# Side-chain replacements in an antibody Fv against a TFIIB cyclin-like domain

The target was a transcription factor TFIIB cyclin-like domain-containing protein from flowering plants (Mesangiospermae), possibly a single domain of it.

Target sequence: MFVWNKSITPCRRSTISVAAAVIYIISQLSDERKLLKDISLATGVAEGTIRNSYKYLYPYVSRLIPSWYAKEEDLKNLSSP

Starting Fv: VH: EVQLVQSGAEVKKPGASVKVSCKASGYSPGGPLIHWVRQAPGQGLEWMGRIDFIDGATNYAQKFQGRVTMTRDTSISTAYMELSRLRSDDTAVYYCARKSLLYWGQGTLVTVSS VL: QSVLTQPPSVSEAPRQRVTISCSGSSSNIENTYVHWYQQLPGKAPKLLIYYNDNRSAGVSDRFSGSKSGTSASLAISGLQSEDEADYYCAALDSRTKRAVFGGGTKLTVL

Predicted structure:
């Protein structure tokens, strides 16, 4: 989980739905992308809610994801919201 | 753009070994696994194994156990696959791939002939 | 003996639509993501569709992927002679973290 700089995101008071969307982003940048259903089951957040939160976060991913975790070229692999 | 560059084609005799290199031009710690896949002429894609580039841990397909060794050199961002006791049916194009098989090297033709 | 099952060949007339199936199990297709590769004669495999339904850059929207349960499908509409190729599905196995491939499907455009 990437929480290196919590102060730069709206999620400093985040709901579990924003946290689930952050997990979804992190999994897409890893060696094993998790299915939305698996993240939904683990977090208790409905898949549609995760997608909506993902859509909200998507424009900010380059600011949310530290450059030491993923490079700009890797962000192209993120699913379109 | 291709981010994995492999070493050049090789011709080997039966019984010899070959070592193919795969250099990453970009690297992401979130996805350290490098897979090796081969394709013999007229055949399908065959998974050989993987190596974790960070800790060096390997996992080999059973068919290649005892003949394949995967290593890496973190200082030059390069992974290696060595296949020993070569046979004519090891003639194939060998590929490295990462990020759940999204990024592939250009392939390395290894020809085994007497 | 490929882990994922594809028909060995499919054929269809120009401008028509064809579907190539890929059957697996809960440990791969159902619980991971499916990729599709196109291999033109004499060429290296090319990533066509990744993570079930995303088209690679430069891939025509005539190509689409989908997944349901333990099966995945590649659909090609408006068939052209240039589409004649071998098509492979691939996935990870969720238990072993190994890659698994289909045996390939030869597409002929008649």

The site comprised a loop at target residues 29–35, adjoining helical positions, and a second stretch from Trp68 to Asn77. Numbering is sequential along each chain, with binder residues marked heavy or light. All structures and binding changes were predicted, not measured. Each mutant was built on, and compared with, the best design so far (the incumbent).

## 1. Heavy Ser100Tyr

Swapped into the starting design, heavy Ser100Tyr left predicted binding about the same. In CDR-H3, serine's hydrogen bond to the target Asp31 backbone gave way to tyrosine packing against target Arg33, while light Tyr51 gained a bond to the target Gln28 backbone. Gains and loss apparently cancelled, and serine stayed.

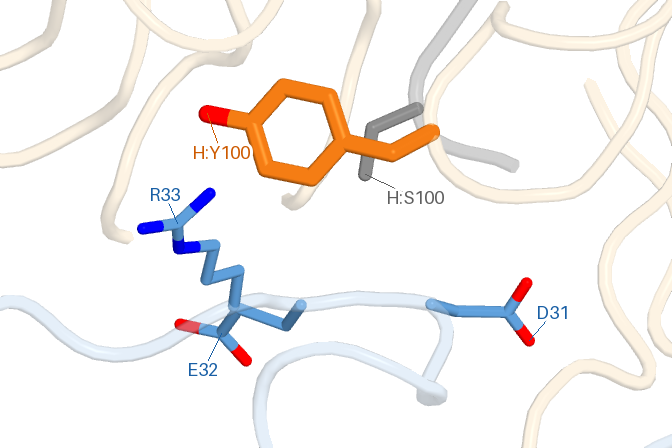
Heavy Ser100Tyr beside target Asp31, Glu32 and Arg33, with the old side chain gray, the new one orange and target residues blue. Here and below, any dashes link polar atoms that lie close in one sampled model; only those that persist from model to model count as bonds in the text.

## 2. Light Thr32Asp

Binding was modelled for light Thr32Asp, which weakened it. Both residues at this CDR-L1 position only grazed target Leu35, so the contacts did not explain the decline. Threonine was retained.

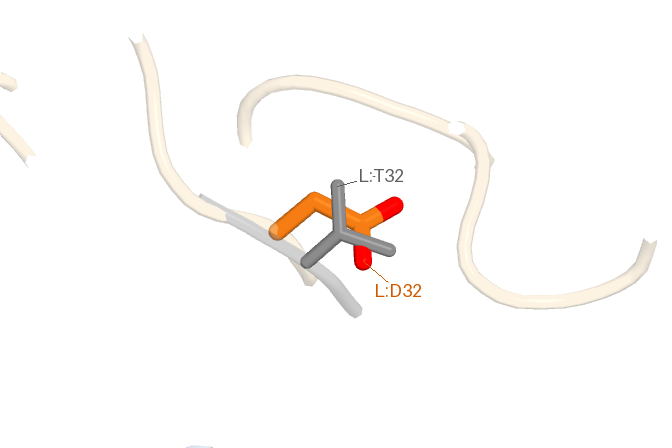
Light Thr32Asp, with no target residue near enough to draw.

## 3. Heavy Lys99Asp

Given heavy Lys99Asp, the binder was expected to bind far worse. The CDR-H3 lysine had hydrogen-bonded to the target Leu29 backbone, and the mutant yielded no reliable pose. Reversing the charge near target Asp31 and Asp74 plausibly caused repulsion. Lysine stayed.

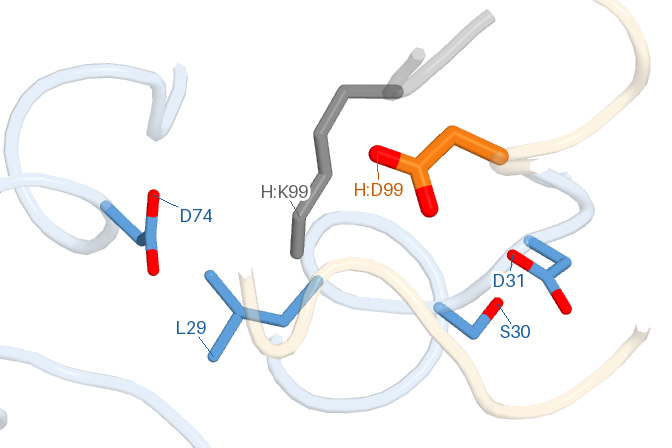
Heavy Lys99Asp with target Leu29, Ser30, Asp31 and Asp74.

## 4. Heavy Ser28Asp/Leu102Gln

Introduced together, heavy Ser28Asp/Leu102Gln impaired predicted binding and were discarded. Heavy Ser28 had hydrogen-bonded to target Asp74 and the Tyr69 backbone, while heavy Leu102 had rested against target Asn77. The mutant could not be placed with confidence. An aspartate facing Asp74 may have been repelled, but neither replacement was isolated.

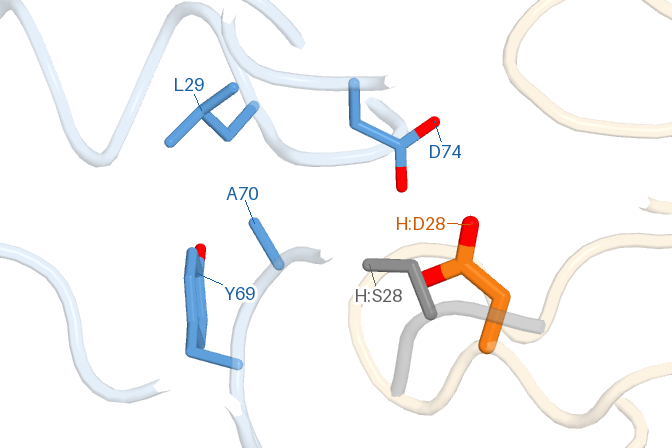
Heavy Ser28Asp with target Leu29, Tyr69, Ala70 and Asp74.

## 5. Light Tyr33Val/Ser94Asp

Modelling of light Tyr33Val/Ser94Asp showed much weaker binding, and the pair was dropped. Light Tyr33 in CDR-L1 had lain across target Arg33, Lys34 and Leu35, hydrogen-bonding to Arg33 and the Lys34 backbone; light Ser94 had no stable contact. No dependable pose emerged. Losing the ring was the likelier cause, although the aspartate may have contributed.

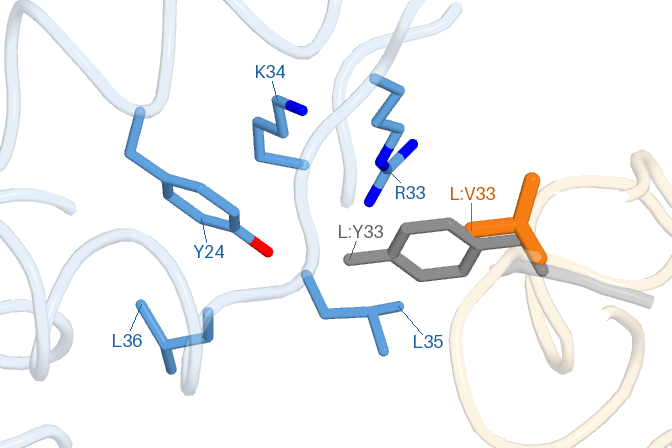
Light Tyr33Val with target Tyr24, Arg33, Lys34, Leu35 and Leu36.

## 6. Heavy Gly30Ala/Gly31Trp

With heavy Gly30Ala/Gly31Trp, the binder was predicted to bind better, and this mutant became the incumbent. In CDR-H1, alanine kept the backbone hydrogen bond to target Asp31 and added packing against target Ser30 and Tyr69. Tryptophan covered target Leu29, Ser30, Asp31 and Asp74, where glycine had made only glancing contact.

Heavy Ser100 moved its bond from the backbone of target Asp31 to the side chain, heavy Lys99 released target Leu29, and heavy Pro29 left target Trp68. The larger buried surface probably outweighed these losses.

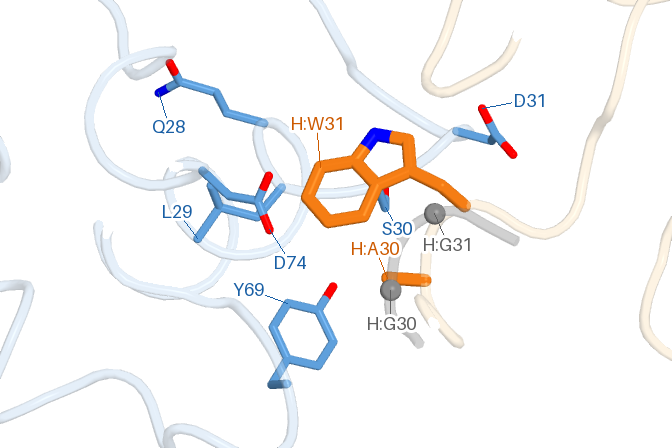
Heavy Gly30Ala/Gly31Trp with target Gln28, Leu29, Ser30, Asp31, Tyr69 and Asp74.

## 7. Heavy Ser100Tyr

Placed in the new incumbent, heavy Ser100Tyr boosted predicted binding and was carried forward. Serine's hydrogen bond to target Asp31 was replaced by one from the tyrosine backbone, and the ring packed against both Asp31 and target Arg33. The same replacement had been neutral in mutant 1, suggesting that its value depended on the remodelled CDR-H1.

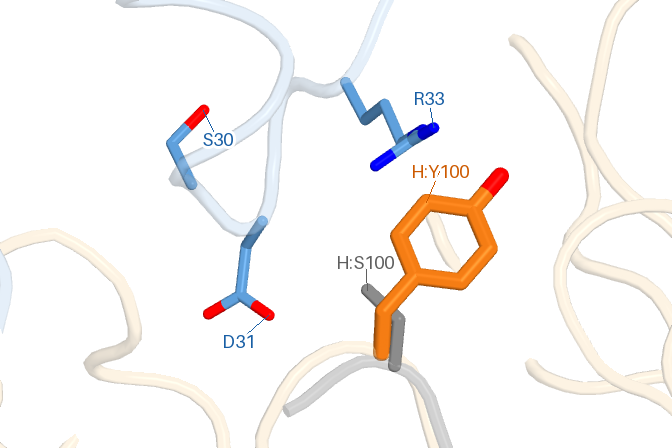
Heavy Ser100Tyr with target Ser30, Asp31 and Arg33.

## 8. Heavy Ala30Asn/Lys99Arg

Binding was computed for heavy Ala30Asn/Lys99Arg, which reduced it sharply. Asparagine kept alanine's contacts and added hydrogen bonds to the target Leu29 and Tyr69 backbones. Arginine preserved the salt bridge that lysine by then formed with target Asp74. These contacts did not account for the loss, though crowding by the larger side chains was possible. Neither was kept.

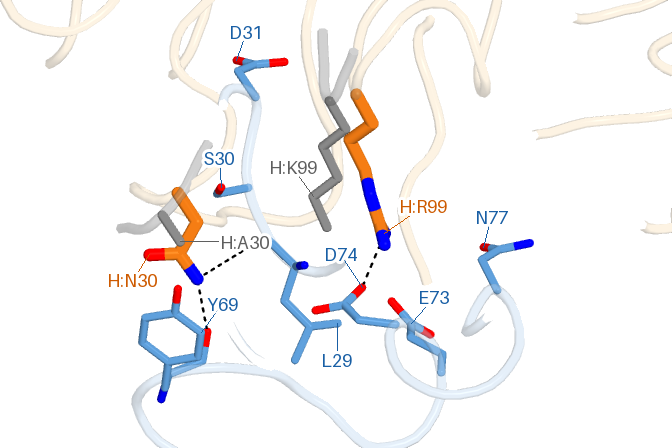
Heavy Ala30Asn/Lys99Arg with target Leu29, Ser30, Asp31, Tyr69, Glu73, Asp74 and Asn77.

## 9. Heavy Lys99Ala/light Tyr51Ser

Carrying heavy Lys99Ala/light Tyr51Ser, the binder was expected to bind far more weakly. Alanine forfeited the salt bridge to target Asp74, and the CDR-L2 serine traded ring packing on target Arg33 for a hydrogen bond. New bonds from heavy Ser28 and Tyr103 apparently did not compensate. Either replacement could have been responsible, and both were rejected.

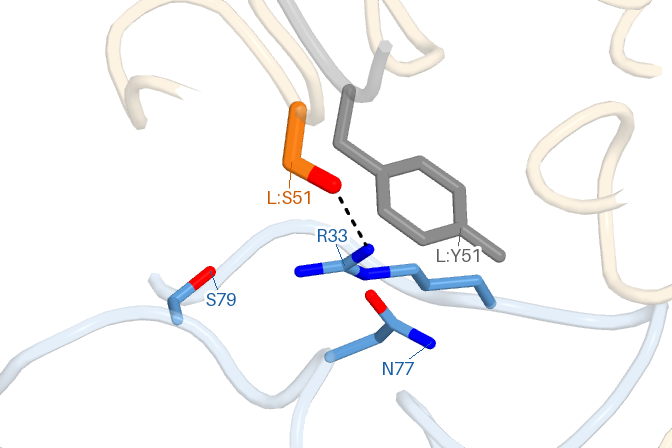
Light Tyr51Ser with target Arg33, Asn77 and Ser79.

## 10. Light Tyr33Thr

On its own, light Tyr33Thr severely impaired predicted binding. The pose shifted, with threonine contacting target Asn77 instead of the Arg33–Leu35 stretch, and light Asn31 losing its hydrogen bond to target Lys37. Consistent with mutant 5, a small branched side chain seemed unable to replace the ring as an anchor. Tyrosine stayed.

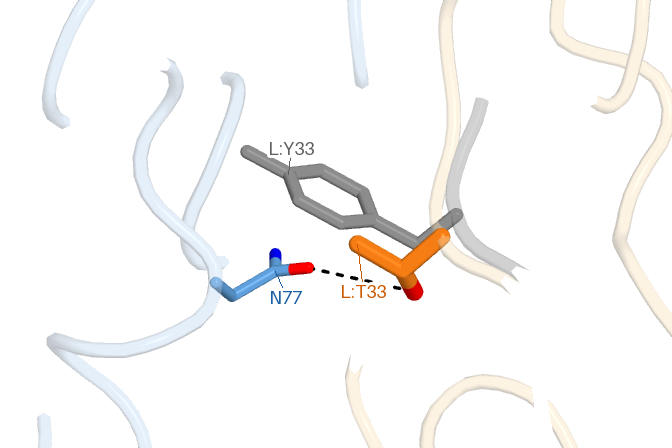
Light Tyr33Thr with target Asn77, the old binder laid onto the new pose.

## 11. Heavy Tyr100Lys/light Asn31Gln

Modelled binding for heavy Tyr100Lys/light Asn31Gln fell steeply, and the incumbent stood. The tyrosine had packed against target Asp31 and Arg33, and the asparagine had bonded to target Lys37. The mutant's placement was uncertain. Lysine may have been repelled by Arg33, or glutamine may have been too long.

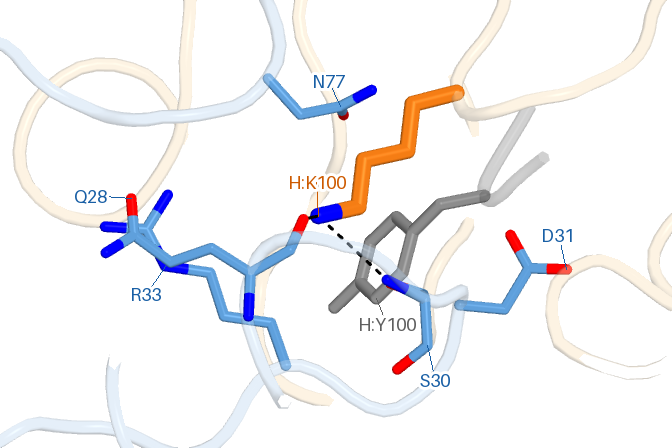
Heavy Tyr100Lys with target Gln28, Ser30, Asp31, Arg33 and Asn77.

## 12. Light Asn31Gly/Tyr50Phe

Given light Asn31Gly/Tyr50Phe, the binder was predicted to bind worse. Glycine lost the hydrogen bond to target Lys37. Phenylalanine, at a framework position, still packed against target Asn77 but lacked the hydroxyl that had bonded to it. Either polar contact may have mattered, and the pair was set aside.

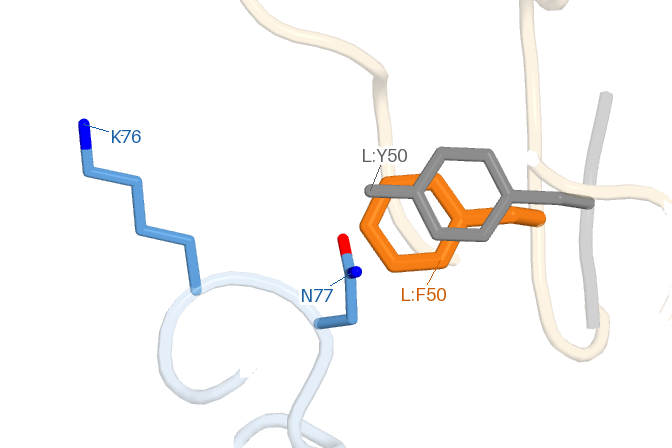
Light Tyr50Phe with target Lys76 and Asn77.

## 13. Heavy Trp31Ser/light Val34Ile

Swapped into the incumbent, heavy Trp31Ser/light Val34Ile greatly weakened predicted binding and was not retained. Serine only brushed target Leu29 and Asp31, and heavy Lys99 lost its salt bridge to target Asp74. Neither residue at light 34 engaged the target steadily, so removing the tryptophan was the probable, though not isolated, cause.

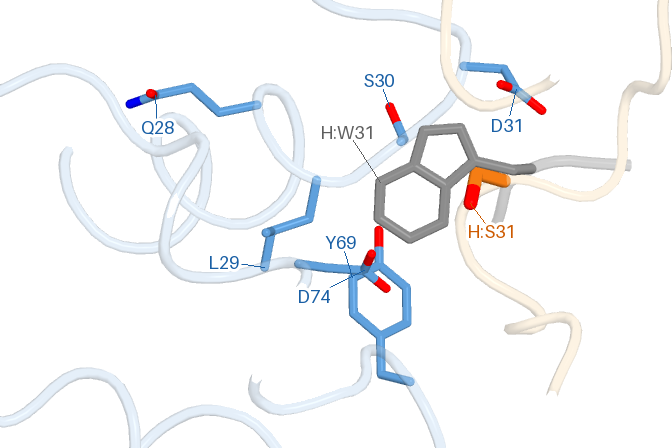
Heavy Trp31Ser with target Gln28, Leu29, Ser30, Asp31, Tyr69 and Asp74.

## 14. Heavy Pro29Val/light Asn31Tyr

Binding was modelled for heavy Pro29Val/light Asn31Tyr, which hurt it badly. Valine lost proline's faint contact with target Trp68 and Tyr69, and tyrosine packed against target Lys37 without asparagine's hydrogen bond. That missing bond, or a less constrained CDR-H1, could explain the decline. Both were discarded.

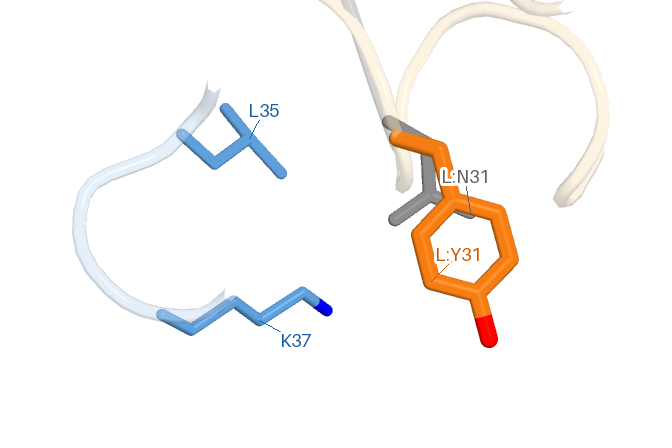
Light Asn31Tyr with target Leu35 and Lys37.

## 15. Heavy Ala30Gly/Leu33Val

With heavy Ala30Gly/Leu33Val, the binder was expected to bind better, and both replacements were kept. Both positions retained their backbone hydrogen bonds to target Asp31, and valine packed against it as leucine had. Alanine's packing and the heavy Tyr100 backbone bond disappeared, while heavy Pro29 settled against target Tyr69. The contacts did not clearly explain the gain; smaller neighbors may have let heavy Trp31 seat better.

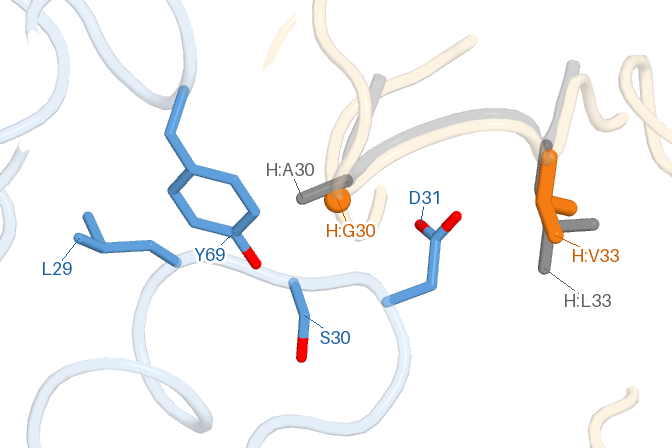
Heavy Ala30Gly/Leu33Val with target Leu29, Ser30, Asp31 and Tyr69.

## Final design and target preferences

Mutant 15 was the best overall, with a confidently modelled interface and far better predicted binding than the start. Its net replacements were heavy Gly31Trp/Leu33Val/Ser100Tyr.

Final Fv: VH: EVQLVQSGAEVKKPGASVKVSCKASGYSPGWPVIHWVRQAPGQGLEWMGRIDFIDGATNYAQKFQGRVTMTRDTSISTAYMELSRLRSDDTAVYYCARKYLLYWGQGTLVTVSS VL: QSVLTQPPSVSEAPRQRVTISCSGSSSNIENTYVHWYQQLPGKAPKLLIYYNDNRSAGVSDRFSGSKSGTSASLAISGLQSEDEADYYCAALDSRTKRAVFGGGTKLTVL

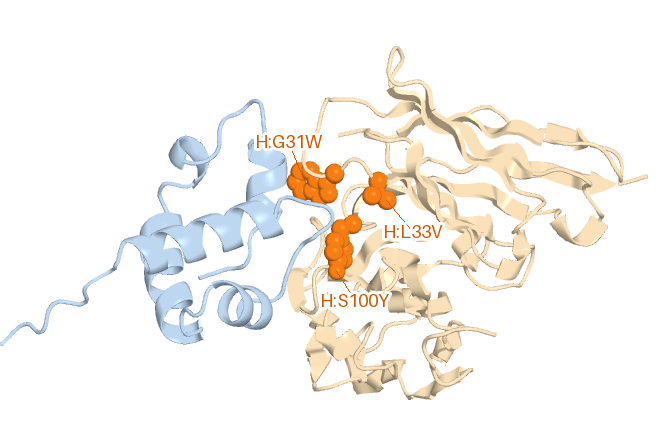
The final complex, with the target pale blue, the binder pale orange and side chains differing from the start as orange spheres.

The predictions favored aromatic side chains along the target loop: heavy Trp31 over Leu29–Asp31 and nearby Asp74, heavy Tyr100 against Asp31 and Arg33, and light Tyr33 across Arg33–Leu35. Compact residues at heavy 30 and 33 held target Asp31 through their backbones, and lysine at heavy 99 paired with target Asp74. The best design also kept light Tyr51 against target Arg33 and hydrogen bonds from light Asn31 and Tyr50 to target Lys37 and Asn77, although these positions were changed only in pairs.

The predictions disfavored shrinking the aromatic anchors, placing acidic residues near target Asp74, and introducing aspartate at light 32. They also argued against enlarging heavy 30 and 99 together, even when this added hydrogen bonds.